Editing an antibody Fv against a DUF4926 domain-containing protein

The target, a DUF4926 domain-containing protein from Pseudomonadota, has the sequence: MSAMKENDTFQLSRPVEAELIGEHTAVTLPTGTTVAVVLVFGDPTSPEAYEIEAYLPETDRYALATIAARDI

The starting Fv is: VH: QVQLVQSGAEVKKPGASVKVSCKASGYTFGGQLLNWMRQAPGQGLEWMGWIQLGGDLTKYADKFQGRVTFTLDTSISTAYMELSRLRSDDTAVYYCARIIYGKSDARSYWGQGTLVTVSS VL: DVVMTQSPLSLPVTLGQPASISCRSSQSLVNSAGNSLLHWYLQKPGQSPQLLIYKASNRASGVPDRFSGSGSGTDFTLKISRVEAEDVGVYYCMQIRYTPFTFGQGTKLEIK

Structure prediction before any mutation:
């Protein structure tokens, strides 16, 4: 029931390691960060993982991470 | 600036194992997927699976399940692919690749490839 | 598994002439955002594959505008408006809508 789709948004329930786009630098996205689903990996009705994107307004940058569907 | 540098060519006998390394330079691991592919001589590309950099998500294509293991050493920014019980039809160039699909941009970074030759 | 079928498998082209490569998938590659998760790669002789087109029609950074992609769902086309010598290599379509990720058989482009 909790399958997410591309363009869905949600808030992180725990910190997530991500990569700043363009800099290839690791950054930790804190709990509560709002993220958007960019890609769904695996069966759309039972996804395995999501690629997510966060906008970081303090630095005007985007970060990307992949998270397992079971960790949402 | 971002490079994936793989270990050198290997020659193995049937029944042995091979471990190919893939070292990232110009960045640190940050939660993205690293894909492994192979390409037999004169043939097309075949996806073997992925490992999440900096996490514990791993997926193996069914064809390789039970023979392949992906691991990381994050202290040296290096991923490994180990394939066991080698057969002659495992002869191929093995690639690691990061493919990044942002909202309005995409980039791909492939290692240079590692030739593994399995011969009796 | 999603089967990706390319045609032609061999494509001899005269320099300066257009080229067209077809790719068909056994299942629709459209995601919930309306994007087709179909990508085109070029593998030049002796090199690793390089991304040309992502999500069916978007050129990757640094790719010349003579390359274009089109199609949606199950039928996709890569076009080169005027073939140059540096375009020689094997072209692959790849889908990432479903695991396992799968590639077409490849189209070998040669100058005749």
């Amino acid at each position: 029931m909790s399958a997410m789709k591309e363009n869905d948004t949600f808030q992180l329930s725990r910190p997530v390691e991500a990569e700043l786009i363009g800099e290839h630098t690791a950054v930790t996205l804190p709990t509560g960060t709002t993220v958007a689903v960019v890609l769904v990996f695996g069966d759309p009705t039972s996804p395995e993982a999501y690629e997510i994107e966060a906008y970081l307004p303090e630095t005007d940058r985007y970060a990307l991470a992949t998270i397992a569907a079971r960790d949402i | 600036q971002v490079q994936l540098v793989q270990s050198g060519a290997e020659v193995k006998k049937p029944g042995a194992s091979v471990k190919v390394s893939c070292k990232a330079s110009g960045y640190t691991f940050g939660g993205q997927l690293l894909n492994w592919m192979r390409q037999a001589p004169g043939q097309g590309l075949e996806w073997m699976g992925w490992i999440q950099l900096g996490g514990d998500l791993t997926k193996y294509a069914d064809k390789f399940q039970g023979r392949v293991t992906f691991t990381l050493d994050t202290s040296i920014s290096t991923a490994y692919m180990e394939l066991s019980r080698l057969r002659s039809d495992d002869t191929a160039v093995y690639y690691c690749a990061r493919i990044i699909y942002g909202k309005s941009d995409a980039r791909s970074y492939w290692g240079q490839g590692t030739l593994v030759t399995v011969s009796s | 598994d999603v089967v990706m079928t390319q045609s032609p498998l061999s494509l001899p082209v005269t320099l300066g002439q257009p080229a067209s490569i077809s790719c068909r998938s056994s299942q629709s590659l459209v995601n919930s955002a309306g994007n087709s998760l179909l990508h085109w790669y070029l593998q030049k002789p002796g090199q690793s594959p390089q991304l040309l087109i992502y999500k069916a029609s978007n050129r990757a950074s640094g790719v010349p505008d003579r390359f274009s992609g089109s199609g949606s769902g199950t039928d996709f086309t890569l076009k080169i408006s005027r073939v140059e010598a540096e375009d020689v290599g094997v072209y692959y379509c790849m889908q990432i809508r479903y695991t396992p990720f799968t590639f077409g058989q490849g189209t070998k482009l040669e100058i005749k």

Numbering is sequential along each chain. Binder residues are labelled VH or VL, and unlabelled residues belong to the target. The structures and binding effects described here, however plausible, are computed and not measured.

The site lies mostly on the target's strands. At the outset, VH Leu33, VH Trp50 and VL Phe101 gather around Phe41, while VH Tyr101 and VL Leu37 cover Leu39. CDR-H1 hydrogen-bonds to the backbone of Leu64 and Thr66, and VH Val2, VH Tyr27 and VH Tyr109 meet His24. Salt bridges join VH Arg98 to Glu19, VH Lys59 to Glu48 and VH Asp56 to the helical Arg70. CDR-L1 reaches the loop bearing Lys5 and Glu6.

1. The variant with serine in place of VH Tyr27 is assessed first, and its predicted binding is on par with that of the starting design, which remains the running best. This CDR-H1 position gives up its packing on His24, and VH Gln32 loses its hydrogen bond to Leu64. Either these matter little, or new packing by VH Thr28 on Ala26 and VL Thr99 on Gly42 compensates.

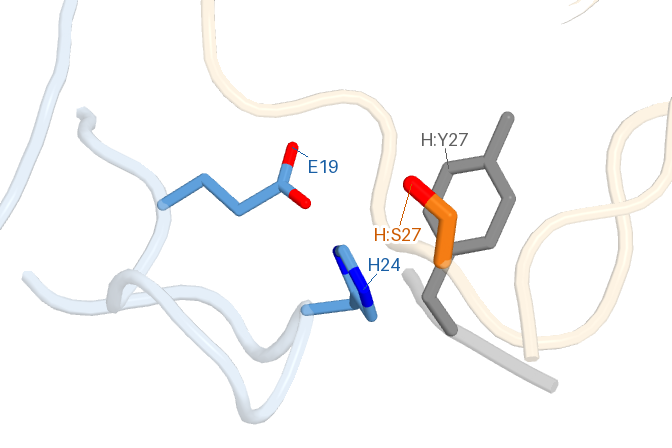
Serine in place of VH Tyr27 near Glu19 and His24, with the old side chain gray, the new orange and target residues blue. In every panel, a dashed line is a polar contact in that particular model; the discussion ignores those that don't recur across predictions.

2. Where lysine stands in place of VH Gly31, tyrosine of VH Leu33, glutamate of VH Arg107 and isoleucine of VL Thr99, predicted affinity falls sharply. The complex cannot be modelled reliably. VH Gly31 and VH Leu33 both lie against Thr66 beforehand, so larger side chains may crowd that strand, though no edit is isolated.

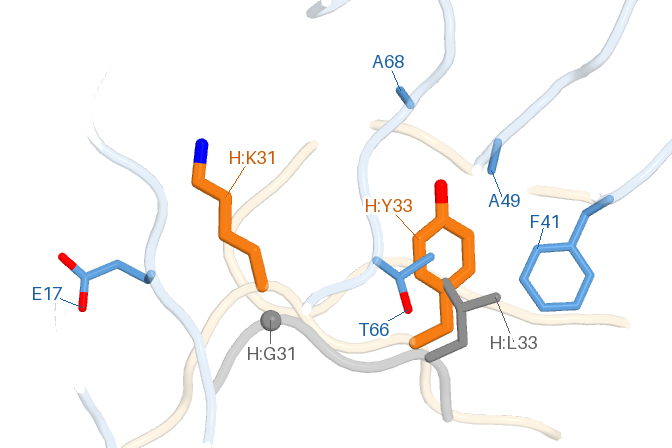
Tyrosine in place of VH Leu33 and lysine in place of VH Gly31, with Phe41, Thr66 and Ala68.

3. The expected effect on affinity of isoleucine in place of VH Leu57, threonine in place of VH Arg98 and glycine in place of VL Arg97 is detrimental. Isoleucine still rests on Ala68, but threonine cannot keep the salt bridge to Glu19, and glycine surrenders the packing on Pro44. Either loss could contribute.

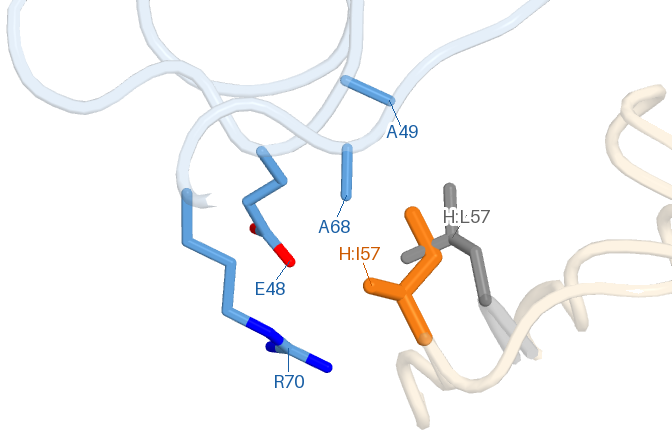
Isoleucine in place of VH Leu57, with Glu48, Ala49, Ala68 and Arg70.

4. Placing leucine at VH Trp50, asparagine at VH Arg107 and methionine at VL Tyr98 appears detrimental to predicted binding. Leucine still meets Phe41, though with a smaller side chain, and methionine leaves Pro44. CDR-H2 also loses its Arg70 salt bridge and Ala68 packing. The gains, including a hydrogen bond from asparagine to His24, seem insufficient to offset these changes.

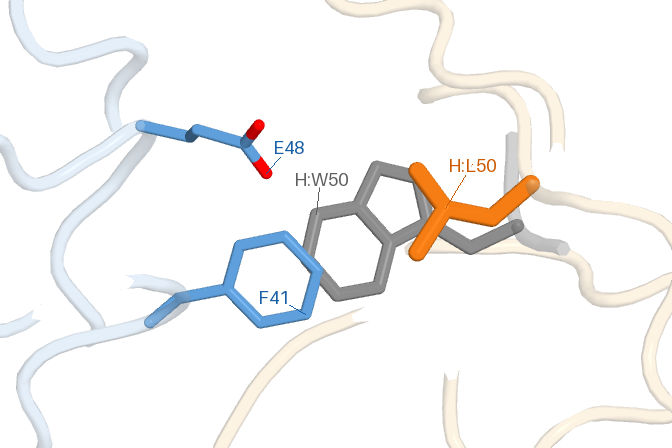
Leucine in place of VH Trp50, with Phe41 and Glu48.

5. With phenylalanine in place of VH Gly30, histidine of VH Leu33, leucine of VH Tyr109 and lysine of VL Arg97, the binder is predicted to bind far less tightly. No dependable arrangement emerges, so the cause is uncertain. Histidine is more polar than the leucine that lies on Phe41, and removing the tyrosine removes a hydrogen-bond partner of His24.

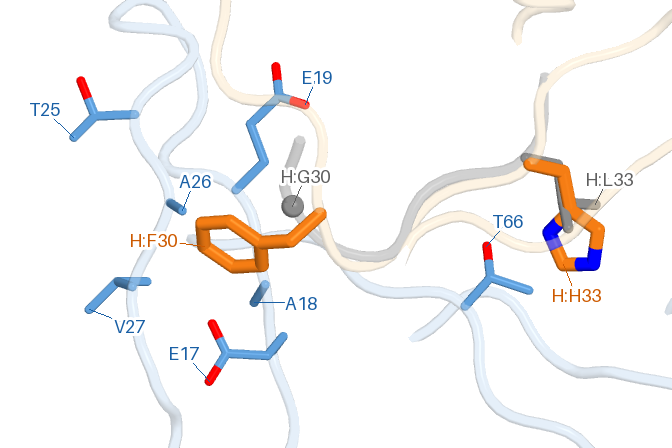
Histidine in place of VH Leu33 and phenylalanine in place of VH Gly30, laid onto the earlier pose near Glu17, Glu19 and Thr66.

6. The next variant has glutamate in place of VH Tyr27, asparagine of VH Thr28, phenylalanine of VL Tyr98 and serine of VL Phe101, and its computed binding is much weaker than that of the running best. Its placement on the target is unresolved. Possible causes are a negative charge near Glu19 and the removal of an aromatic neighbour of Phe41.

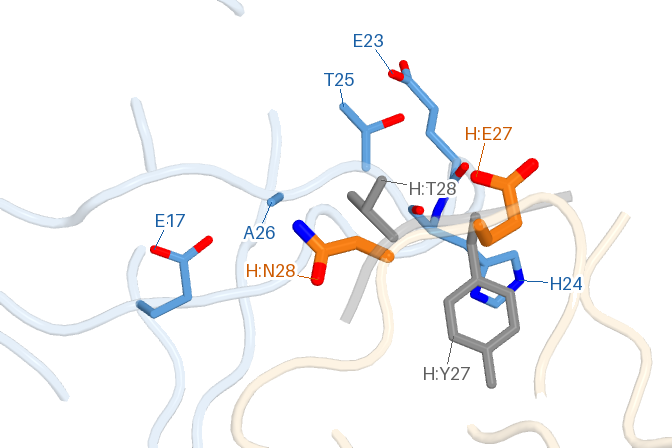
Asparagine in place of VH Thr28 and glutamate in place of VH Tyr27, with Glu23, His24 and Ala26.

7. Where arginine stands in place of VH Gln32, predicted affinity climbs, and this variant becomes the running best. Glutamine hydrogen-bonds to the Leu64 backbone, whereas the longer, cationic arginine lies along Leu64 and Ala65 and forms a salt bridge with Glu51. It plausibly suits a nonpolar patch with a carboxylate beyond. Elsewhere, VH Lys103 gains a salt bridge to Glu53.

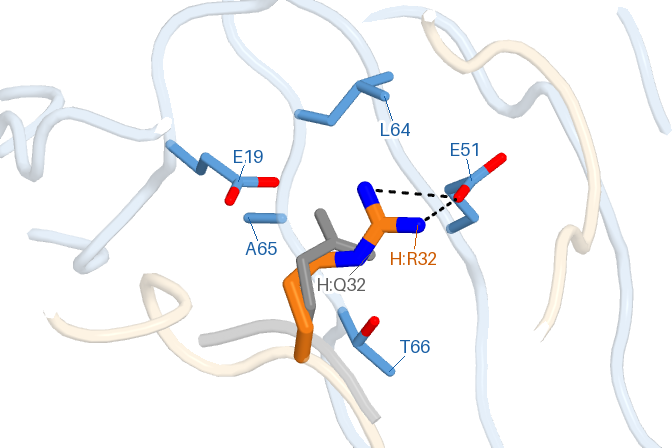
Arginine in place of VH Gln32, with Glu51, Leu64, Ala65 and Thr66.

8. The expected effect on affinity of phenylalanine in place of VH Lys103 is detrimental. This CDR-H3 lysine lies against Val38, pairs with Glu53 and hydrogen-bonds through its backbone to Glu51. Phenylalanine only grazes Val38, so in this setting it apparently forfeits polar contacts without finding a seat for its ring.

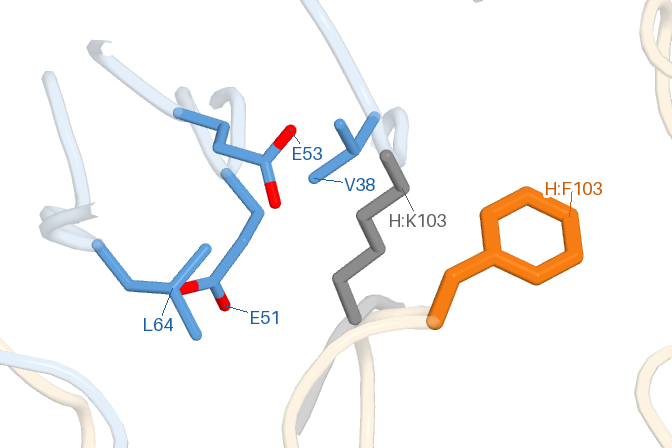
Phenylalanine in place of VH Lys103, with Val38, Glu51, Glu53 and Leu64.

9. Asparagine in place of VH Tyr27, glycine of VH Thr28, lysine of VH Arg32 and glutamine of VH Leu57 together appear severely detrimental to predicted binding. There is no trustworthy complex to explain why. Lysine retains the charge but may not reproduce arginine's fit against Glu51, and glycine may loosen CDR-H1.

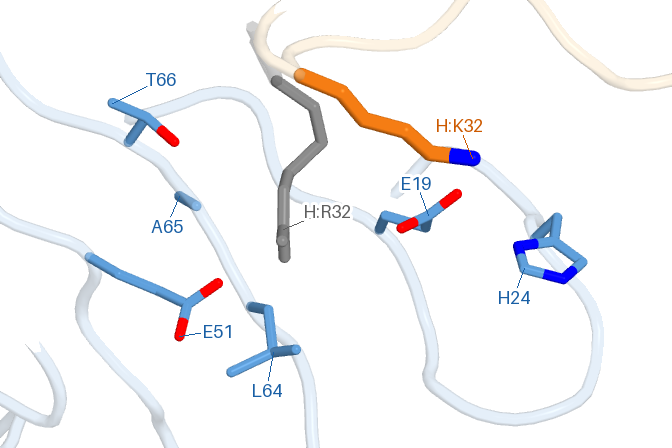
Lysine in place of VH Arg32, laid onto the earlier pose near Glu51, Leu64 and Ala65.

10. With aspartate in place of VH Ile100, phenylalanine of VH Lys103, arginine of VH Ser104 and tryptophan of VL Phe101, the binder is predicted to bind more tightly, and all four edits are carried forward. Phenylalanine now spreads across Ala36, Val37 and Val38 and hydrogen-bonds through its backbone to Glu53. Arginine takes over the Glu53 salt bridge and leans on Tyr62, while tryptophan firms up a faint contact with Phe41. Aspartate sits near Glu19 and Glu51, where repulsion is expected. Moving the positive charge one position along may free the ring to pack, but the credit cannot be divided.

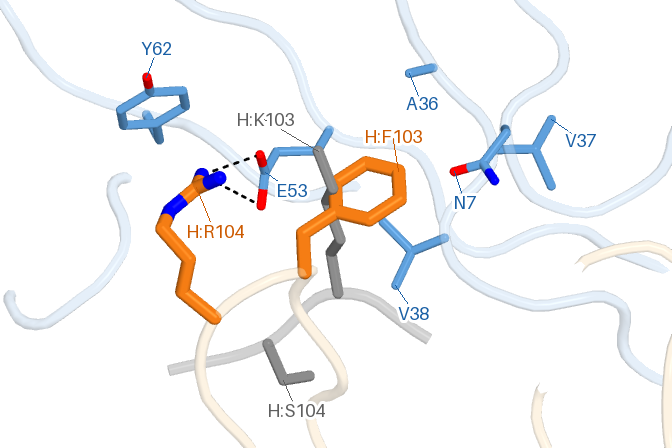
Phenylalanine in place of VH Lys103 and arginine in place of VH Ser104, with the old binder laid onto the new pose near Ala36, Val38, Glu53 and Tyr62.

11. It is the variant with serine in place of VH Gly102 that is assessed here, and its predicted binding matches that of the running best, which is retained. Like glycine, serine only brushes Val38, Glu53 and Leu64, adding a faint contact with Ile21. A small side chain seems to fit without contributing much.

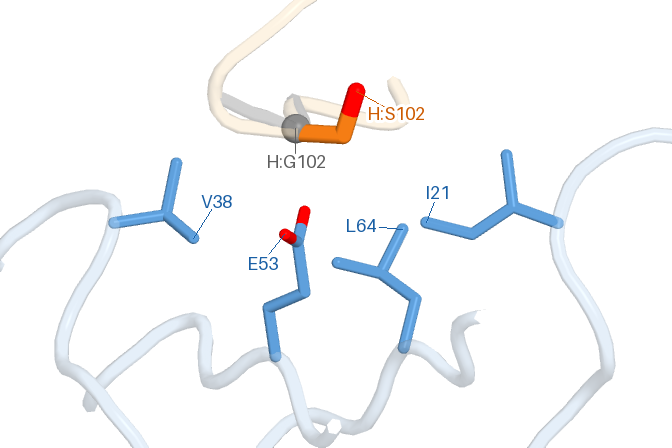
Serine in place of VH Gly102, with Ile21, Val38, Glu53 and Leu64.

12. Where glutamine stands in place of VH Arg32, isoleucine of VH Asp100, arginine of VH Phe103 and asparagine of VL Ala33, modelled affinity drops. The Glu51 salt bridge disappears, and the ring's broad packing shrinks to an arginine on Val38. Asparagine meets Glu6 much as alanine does. Any relief from removing the aspartate seems outweighed.

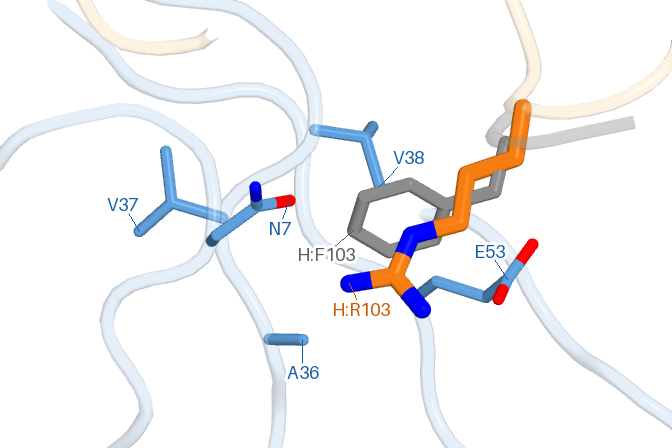
Arginine in place of VH Phe103, with Ala36, Val37, Val38 and Glu53.

13. Little or no effect on affinity is expected from glycine in place of both VH Leu53 and VH Asp56 with isoleucine in place of VH Thr58, and the running best stands. Of these CDR-H2 positions, only the aspartate steadily engages the target. Its salt bridge with Arg70 is lost, as is the VH Tyr101 backbone bond to Glu51, suggesting that neither is essential.

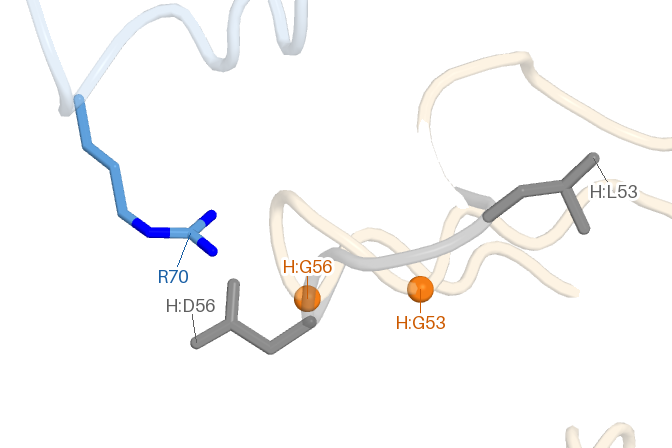
Glycine in place of VH Asp56 and of VH Leu53, with Arg70.

14. Glutamate in place of VH Asp56, leucine of VH Gly102 and arginine of VH Phe103 together appear detrimental to computed binding. Glutamate does not keep the Arg70 salt bridge, while leucine gains packing on Ile21 and Leu64. Arginine lies on Glu53 but leaves the strand from Ala36 to Val38. Since the Arg70 bridge seems dispensable, uncovering this nonpolar strand is the likelier cost.

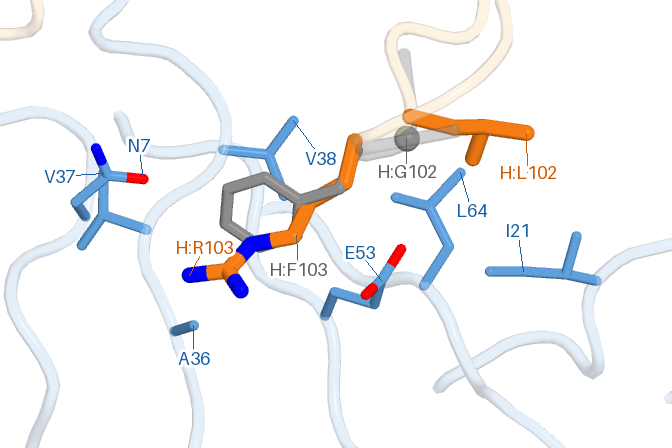
Arginine in place of VH Phe103 and leucine in place of VH Gly102, with Ile21, Val38, Glu53 and Leu64.

15. With valine in place of VH Tyr27, glutamate of VH Thr28 and isoleucine of VL Ser32, the binder is predicted to bind far less tightly. Yet valine settles on His24, glutamate hydrogen-bonds to the backbone of His24 and Ala26, and isoleucine stays against Lys5. Although VH Trp50 loses its packing on Glu48, the contacts do not explain so large a decline.

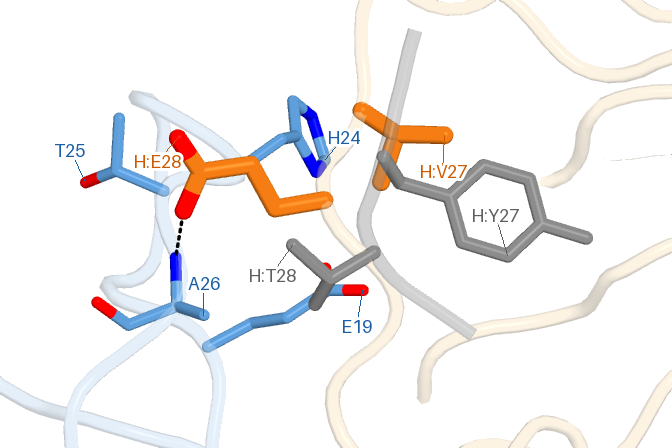
Glutamate in place of VH Thr28 and valine in place of VH Tyr27, with Glu19, His24 and Ala26.

16. The variant assessed next has serine in place of VH Gly31, glutamine of VH Arg32, arginine of VH Phe103 and phenylalanine of VL Trp101, and its predicted binding is weaker than that of the running best. Serine hydrogen-bonds to the backbone of Glu17 and Thr66, arginine bonds to Asn7, and phenylalanine still meets Phe41. These apparently do not repay the loss of the Glu51 salt bridge and the packing on Ala36 and Val37.

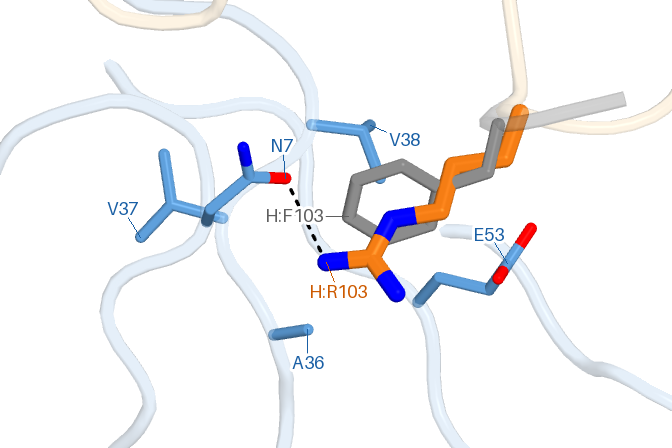
Arginine in place of VH Phe103, with Asn7, Ala36, Val38 and Glu53.

17. Where serine stands in place of both VH Gly54 and VH Gly102, and methionine in place of VH Ile99, predicted affinity climbs, giving a new running best. All three touch the target only lightly: VH Ser54 at Asp71, VH Met99 at Glu51 and VH Ser102 as in variant 11. A backbone hydrogen bond from VH Gly55 to Arg70 appears as the VH Asp56 salt bridge is lost. The contacts offer no clear explanation, but because VH Ser102 alone is neutral, the gain probably needs at least one of the other edits.

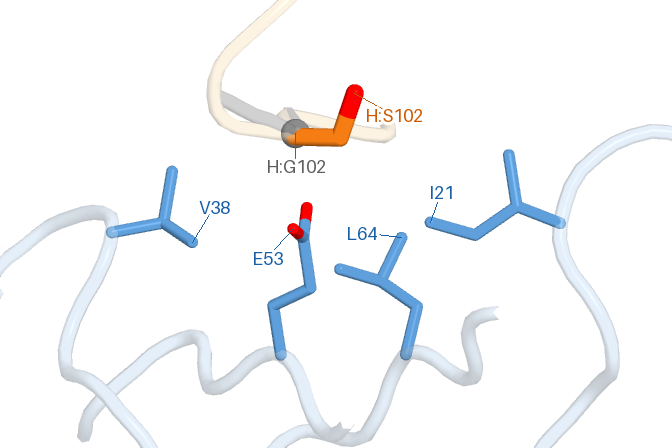
Serine in place of VH Gly102, with Ile21, Val38, Glu53 and Leu64.

Variant 17 is the best overall and is predicted to bind far more strongly than the starting design. It carries the edits of variants 7, 10 and 17.

Its sequence is: VH: QVQLVQSGAEVKKPGASVKVSCKASGYTFGGRLLNWMRQAPGQGLEWMGWIQLSGDLTKYADKFQGRVTFTLDTSISTAYMELSRLRSDDTAVYYCARMDYSFRDARSYWGQGTLVTVSS VL: DVVMTQSPLSLPVTLGQPASISCRSSQSLVNSAGNSLLHWYLQKPGQSPQLLIYKASNRASGVPDRFSGSGSGTDFTLKISRVEAEDVGVYYCMQIRYTPWTFGQGTKLEIK

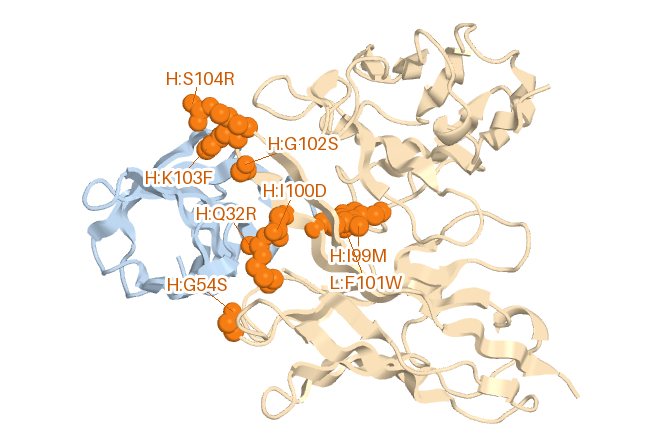
The whole final complex, with the target pale blue, the binder pale orange and side chains that differ from the start as orange spheres.

The predictions favor a binder that covers the target's nonpolar strand surfaces and brings positive charge to the glutamates among them. The clearest case is VH Arg32 against Glu51, the only gain traced to a single edit, while VH Arg98 and VH Lys59 pair with Glu19 and Glu48. Phenylalanine at VH position 103 is favored over the strand from Ala36 to Val38, but only alongside its companion edits. These include VH Arg104, although its Glu53 salt bridge is not evident in the final complex. Large nonpolar or aromatic side chains at VH Leu33, VH Trp50, VH Tyr101 and VL Trp101 enclose Phe41. VH Tyr109 holds His24, CDR-L3 lies on Pro44, and polar VL side chains meet Glu6.

The predictions disfavor combinations that replace VH Arg32, VH Leu33 or VH Arg98, or that put arginine in place of VH Phe103. Every variant that changes VH Tyr27 and VH Thr28 together fares far worse. These warnings rest on grouped edits, so they mark risks without assigning blame. The Arg70 salt bridge appears optional, and added hydrogen bonds alone are a poor guide to predicted affinity.